Student: The flagellar protein FliT offers a helical surface where greasy side chains are interspersed with charged and polar ones. How does a minibinder cover the first kind without stranding the others away from water?

The target's sequence is MNRKDEYFARYEAIAAVSGRMLVAARDAAWHAMGGLQEEYLRLVDGLKEAEQGVLLDDAERTRKFELIRRILADDAAIRDLASPEVARLSAFFHAGRSTLKDLYRARG

The starting binder's sequence is NELIELIRIFIILIERAITIIRLAGYDPPIEKLLKLYKKATELLKAAEESDDDDTKKKIFEKVEKIFEELWKASEEFEKEVEEEN

Predicted complex (target, then binder):
Amino acid sequence: MNRKDEYFARYEAIAAVSGRMLVAARDAAWHAMGGLQEEYLRLVDGLKEAEQGVLLDDAERTRKFELIRRILADDAAIRDLASPEVARLSAFFHAGRSTLKDLYRARG
Amino acid sequence: NELIELIRIFIILIERAITIIRLAGYDPPIEKLLKLYKKATELLKAAEESDDDDTKKKIFEKVEKIFEELWKASEEFEKEVEEEN
């Protein structure tokens, strides 16, 4: 119906999928992230098409950036949840040089 | 396996950063993110083909650098978004 209502509904859908990705990261369900990312990218592509010719007033621009900030907060949180994985691998490579070789030696 | 999964997570994070920047209409950090994306996909392929610990360790060291660069680029973008409001 209203082009701007559809535009913002698409933004809300993107924010919702972003939140589901954060939940997956909190649950350490990183294997589920691929499907969610595919949906996220599909929604972003649809939004880029829908925004052509859309003109936003000041209040609408503020609402757009509020939604972008929510998605950014999810990104920051997901990055934070990935940091322990980096630290674990760093400690593994640093402390377990011979242990790593033992774990992966099965083929050699 | 954990290395491959970590690289896949970083690729997702880079893709999200690229899309958010494009939605917000800011271009300056996107070239850095595109280079990180290309490097991460190359490292994923190398990790999938790797069968020795020394190679995996070298790949991980490059993955750590990508994470640091992604973190810095994301912080710069977050500041720009705050300044627009």
């Amino acid at each position: 119906m209203n082009r701007k209502d559809e535009y913002f509904a698409r933004y809300e859908a993107i924010a919702a999928v972003s939140g589901r990705m954060l939940v997956a990261a909190r649950d350490a369900a990183w294997h589920a992230m691929g499907g969610l990312q595919e949906e996220y990218l599909r929604l972003v592509d649809g939004l880029k098409e829908a925004e052509q010719g859309v003109l936003l007033d000041d209040a609408e621009r503020t609402r757009k950036f509020e939604l972008i900030r929510r998605i950014l907060a999810d990104d920051a949180a997901i990055r934070d949840l990935a940091s322990p994985e980096v630290a674990r691998l760093s400690a593994f490579f640093h402390a377990g040089r011979s242990t790593l070789k033992d774990l992966y030696r099965a083929r050699g | 396996n954990e290395l491959i999964e970590l690289i896949r997570i970083f690729i997702i994070l880079i893709e999200r950063a690229i899309t958010i920047i494009r939605l917000a209409g800011y271009d300056p950090p996107i070239e850095k993110l595109l280079k990180l994306y290309k490097k991460a996909t190359e490292l994923l392929k190398a990790a999938e083909e790797s069968d020795d610990d020394d190679t995996k360790k070298k790949i991980f060291e490059k993955v750590e650098k990508i994470f640091e660069e992604l973190w810095k680029a994301s912080e710069e973008f977050e500041k720009e978004v705050e300044e627009e409001n």

Tutor: It needs nonpolar side chains that fit, and partners for the polar groups it buries. This design uses its first and third helices. All structures and outcomes here are computed, with each effect judged from a predicted interface and none measured.

Student: Each round modifies the baseline, the best design so far. What does E82->N do in the binder's third helix?

Tutor: It is predicted to be helpful, and joins the baseline. The glutamate has no steady target contact, while asparagine brushes the target's R69 and L72. Elsewhere, binder R22 gains a salt bridge to target D45, so the benefit may be indirect.

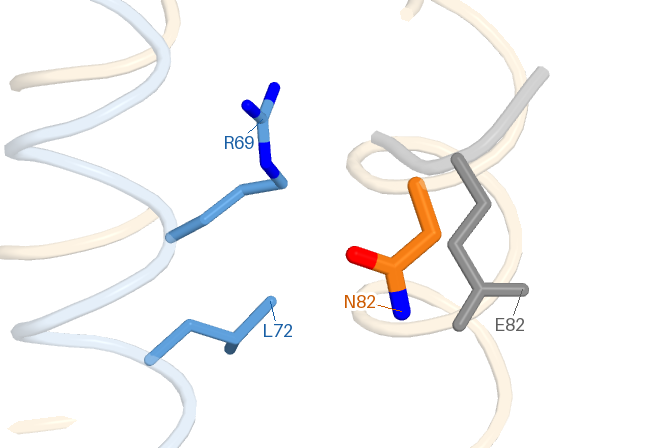
E82->N near target R69 and L72, with the old side chain gray, the new one orange and target residues blue. Only one of the repeated predictions is pictured each time, with dashes for its possible hydrogen bonds; the description keeps to bonds found in a majority of the models.

Student: What about A17->L in the first helix with D53->M in the third?

Tutor: Predicted binding is about the same, so the baseline stays. Either residue at binder position 17 only grazes target D75. Methionine rests against the target's F92 and F93, where aspartate hardly reaches F93, but this extra nonpolar contact brings no net gain.

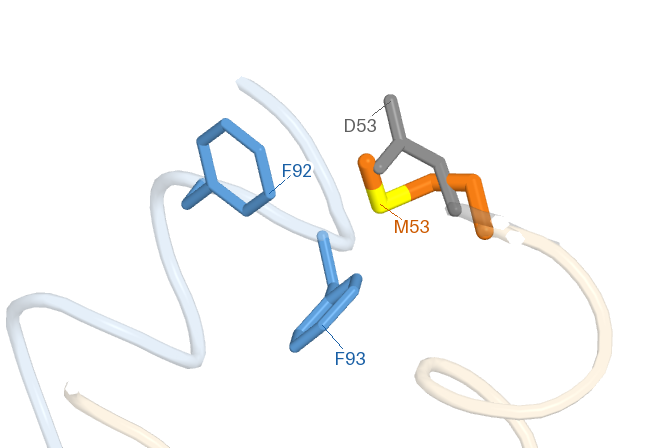
D53->M with target F92 and F93.

Student: And I12->K with E15->I, both in the first helix?

Tutor: That pair is predicted to be very harmful, and is dropped. In the baseline, binder I12 lies against target M33 and Q37, and binder E15 hydrogen-bonds to Q37. The variant cannot be placed reliably, so its contacts are unknown. Putting a charge in a packed spot while removing a polar partner could explain this, but the effects cannot be separated.

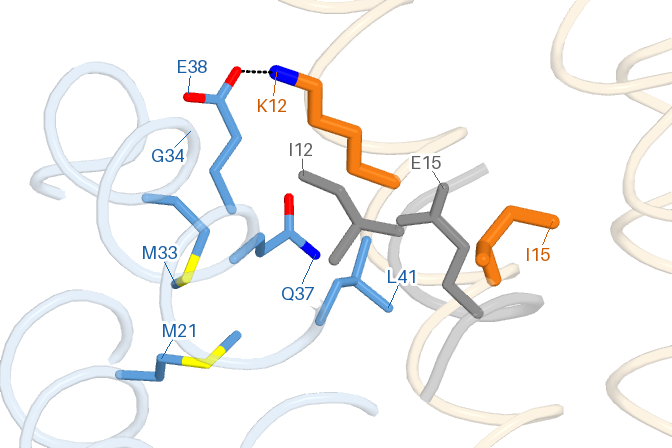
I12->K and E15->I with target M33, Q37 and L41.

Student: How does R16->Q fare, midway along that helix?

Tutor: The variant is predicted to bind far more weakly. The binder's arginine forms a salt bridge with target D75 and hydrogen-bonds to target S18 and the backbone of I71. Glutamine still leans on the target's M21 and Y40 but loses those polar links, probably because it is shorter and uncharged. Arginine stays.

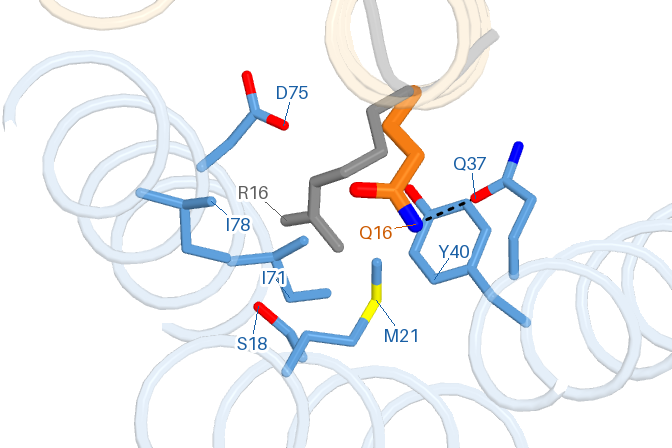
R16->Q among target S18, M21, Y40, I71 and D75.

Student: What happens with E15->M and R16->Y together?

Tutor: Much weaker binding is predicted, and neither is kept. No trustworthy arrangement of the complex emerges. Methionine is a poor substitute for glutamate's hydrogen bond to target Q37, and tyrosine cannot balance the charge of target D75. Given the previous round, losing arginine may be explanation enough.

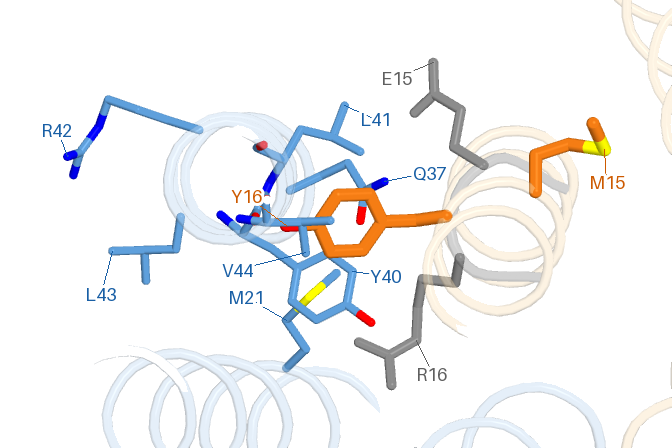
R16->Y and E15->M, laid onto the earlier design's pose, with target M21, Q37, Y40 and L41.

Student: What does E5->K do near the binder's start?

Tutor: The charge reversal is predicted to be harmless, with no gain to carry forward. Glutamate skims target H31, whereas lysine comes near the similarly charged target R88. Binder E2 gains a salt bridge to R88, which may offset any repulsion.

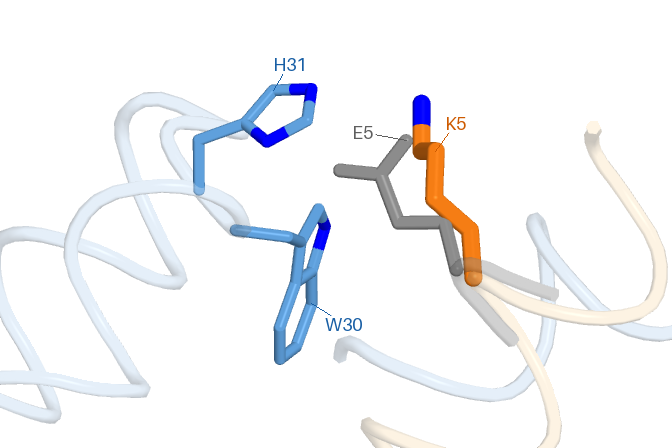
E5->K with target W30 and H31.

Student: And L6->I in the first helix with S74->A in the third?

Tutor: They leave predicted binding essentially unchanged, and the baseline stands. Isoleucine covers the target's E85, V86 and L89 as leucine does, and alanine sits against target R79 as serine does. Both replacements seem close enough in size to do the same work.

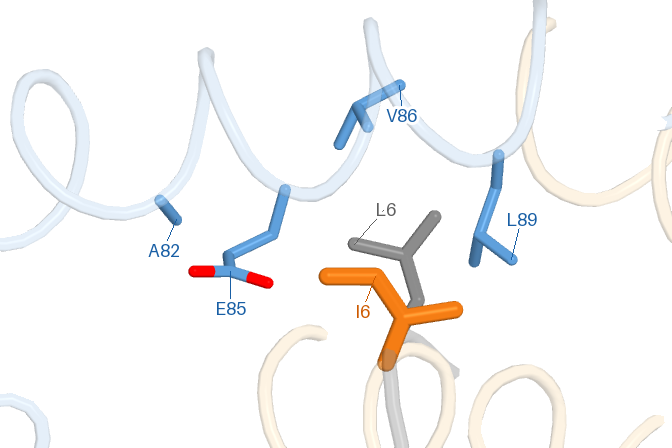
L6->I with target A82, E85, V86 and L89.

Student: What about I12->A alone?

Tutor: This one is predicted to be harmful, so isoleucine remains. Alanine scarcely reaches the target's M33 and Q37, which isoleucine presses against. That suggests nonpolar bulk at binder position 12 matters in its own right.

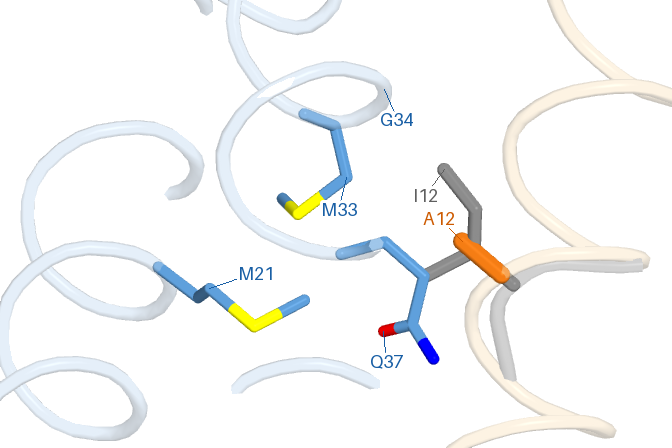
I12->A with target M21, M33, G34 and Q37.

Student: How about E5->L with E78->V in the third helix?

Tutor: The design is predicted to bind more weakly, and is set aside. Leucine settles against target H31, but valine gives up glutamate's salt bridge to target R79 and its contact with L72. The binder also shifts: its L6 and F10 leave target V86, and its L13 leaves target I78. That lost packing may be the cost, though neither replacement can be singled out.

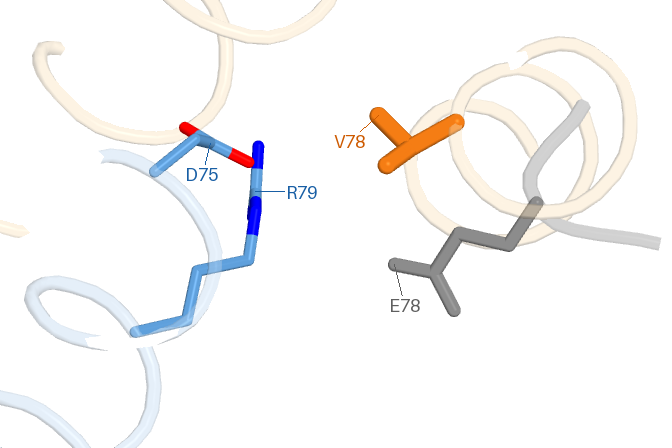
E78->V with target D75 and R79, the old binder laid onto the new pose.

Student: What do E15->Q and E78->R do?

Tutor: Together they are predicted to be harmless but no better, so neither is adopted. Glutamine preserves the hydrogen bond to target Q37. Arginine keeps contact with target L72, despite placing a positive charge near target R79. The salt bridge from binder position 78 therefore looks dispensable, at least in this combination.

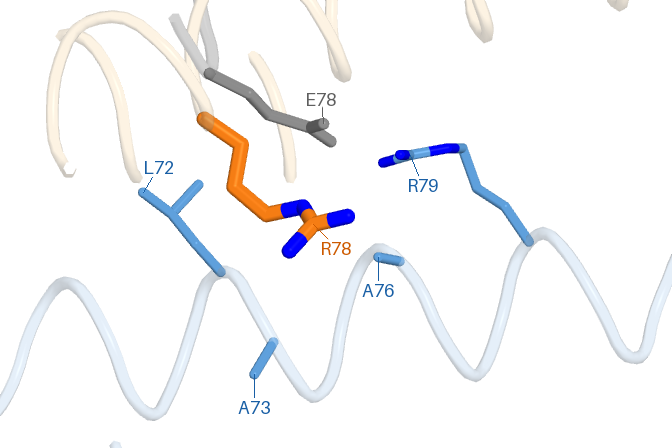
E78->R with target L72, A76 and R79.

Student: And A24->G, at the end of the first helix?

Tutor: Weaker binding is predicted, so alanine stays. It lightly touches the target's F65 and I68, while glycine grazes only I68, and binder R22 loses its salt bridge to target D45. Glycine's flexibility may also loosen the end of the helix.

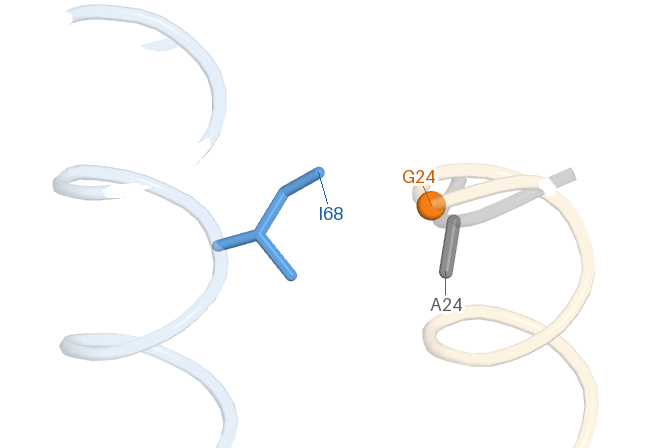
A24->G with target I68.

Student: What about N1->S at the binder's tip with L23->M in the first helix?

Tutor: This variant is predicted to bind more tightly, and becomes the baseline. Binder position 1 has no steady target contact either way. At position 23, leucine meets the target's Y11 and I68, and methionine reaches L47 and I71 as well. Its longer, flexible chain plausibly fills this hydrophobic pocket better, although it is not tested alone.

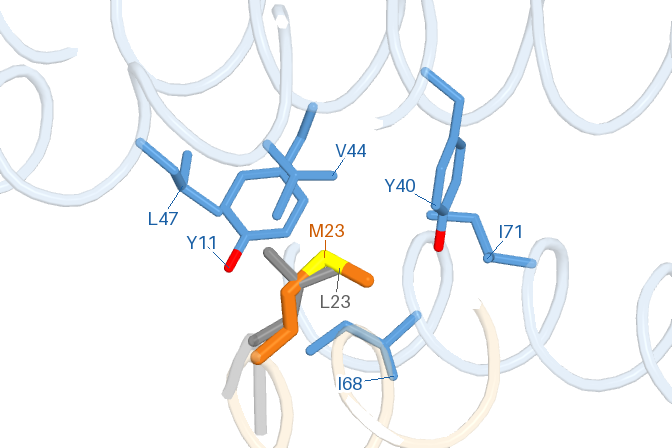
L23->M among target Y11, L47, I68 and I71.

Student: How do K56->Q and W71->N fare in the third helix?

Tutor: The pair is predicted to be helpful, and both are carried forward. Glutamine lies against target F93, which lysine only brushes. Asparagine trades tryptophan's contact with target R79 and D80 for a hydrogen bond to R79. Binder L70 also comes to rest on R79, while binder S74 loses its hydrogen bond to it. A small polar group may suit this charged patch, but either replacement could be responsible.

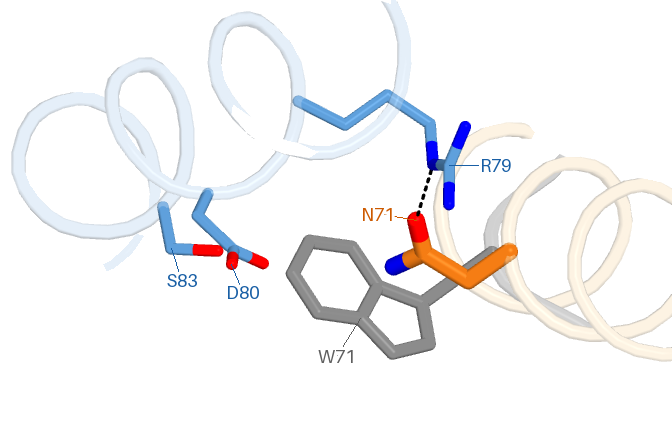
W71->N with target R79, D80 and S83.

Student: And I20->M with A24->V in the first helix?

Tutor: They are predicted to be strongly harmful, and are discarded. Binder I20 contacts target I71, L72 and D75, and methinine loses I71. Valine merely skims target I68, while binder M23 loses its contact with I68 and binder T19 its hydrogen bond to target Y40. The new shapes may disturb a close fit, but their shares of the damage are unknown.

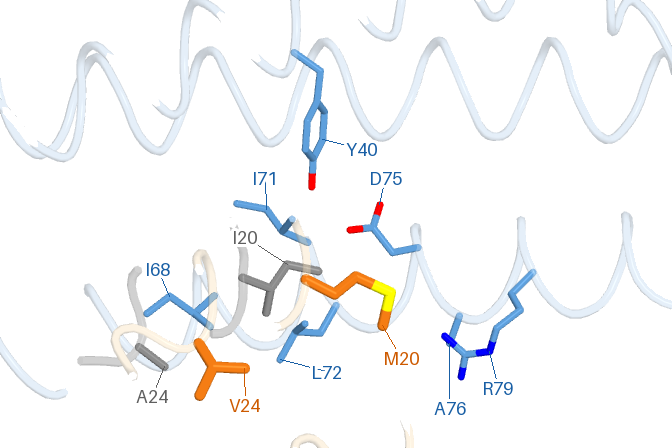
I20->M and A24->V with target Y40, I68, I71, L72 and D75.

Student: What happens with M23->F plus E64->G in the third helix?

Tutor: The result is predicted to bind more weakly, so the baseline holds. Phenylalanine keeps most of methionine's pocket contacts, gaining target V44 and a backbone hydrogen bond to K64 but losing I71. Glycine removes a hydrogen bond to target S90 and may soften the helix, and binder F67 parts from target S83. The aromatic ring is thus not necessarily to blame.

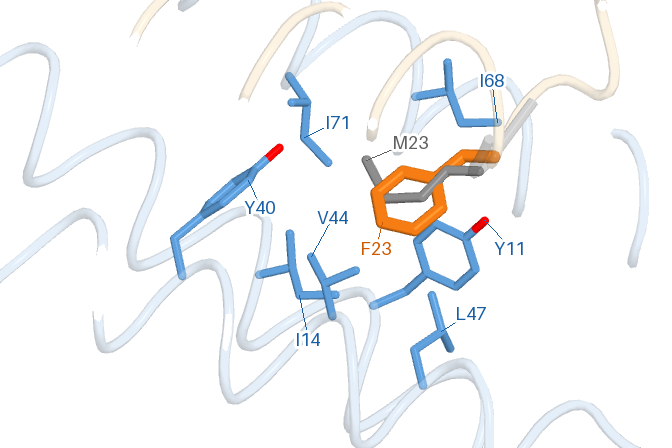
M23->F among target Y11, I14, V44, L47, I68 and I71.

Student: What does A17->L do by itself?

Tutor: It is predicted to be neutral, and is not kept. Alanine grazes target D75, and leucine finds no steady contact, so the extra bulk apparently has nothing to cover.

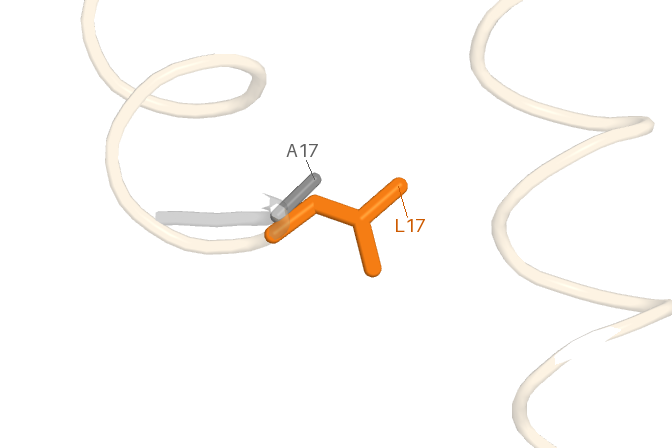
A17->L, with no target residue close enough to be drawn.

Student: Which design comes out best overall?

Tutor: The one carrying N1->S, L23->M, K56->Q, W71->N and E82->N, which is predicted to bind far more tightly than the start, with a confidently modelled interface.

Its sequence is SELIELIRIFIILIERAITIIRMAGYDPPIEKLLKLYKKATELLKAAEESDDDDTQKKIFEKVEKIFEELNKASEEFEKEVNEEN

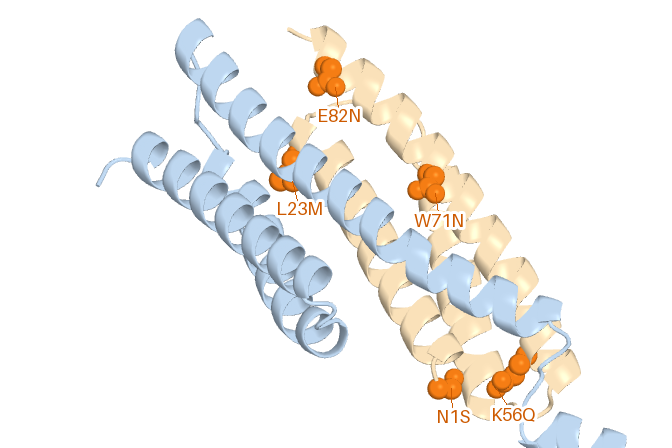
The whole final complex, with the target pale blue, the binder pale orange and side chains that differ from the start as orange spheres.

Student: So what does this target want from a binder?

Tutor: In the binder's first helix, the predictions favor arginine at 16 to pair with target D75 and S18, and nonpolar bulk at 12. They also support a hydrogen-bonding side chain at 15 facing target Q37, isoleucine at 20, alanine at 24, and methionine at 23 in the pocket by target Y11. The evidence for 15, 20 and 23 comes only from paired replacements.

The modelled interface also rests on the binder's nonpolar L6, F10, F60 and F67 around target V86, with F77 and V81 on target L72. Neutral amides are favored at binder position 82 and, jointly, at 56 and 71. The predictions argue against replacing the binder's R16, shrinking its I12 or A24, or changing 20 and 24 together to methionine and valine, and they show no reward for added hydrophobic bulk at 17 or 53.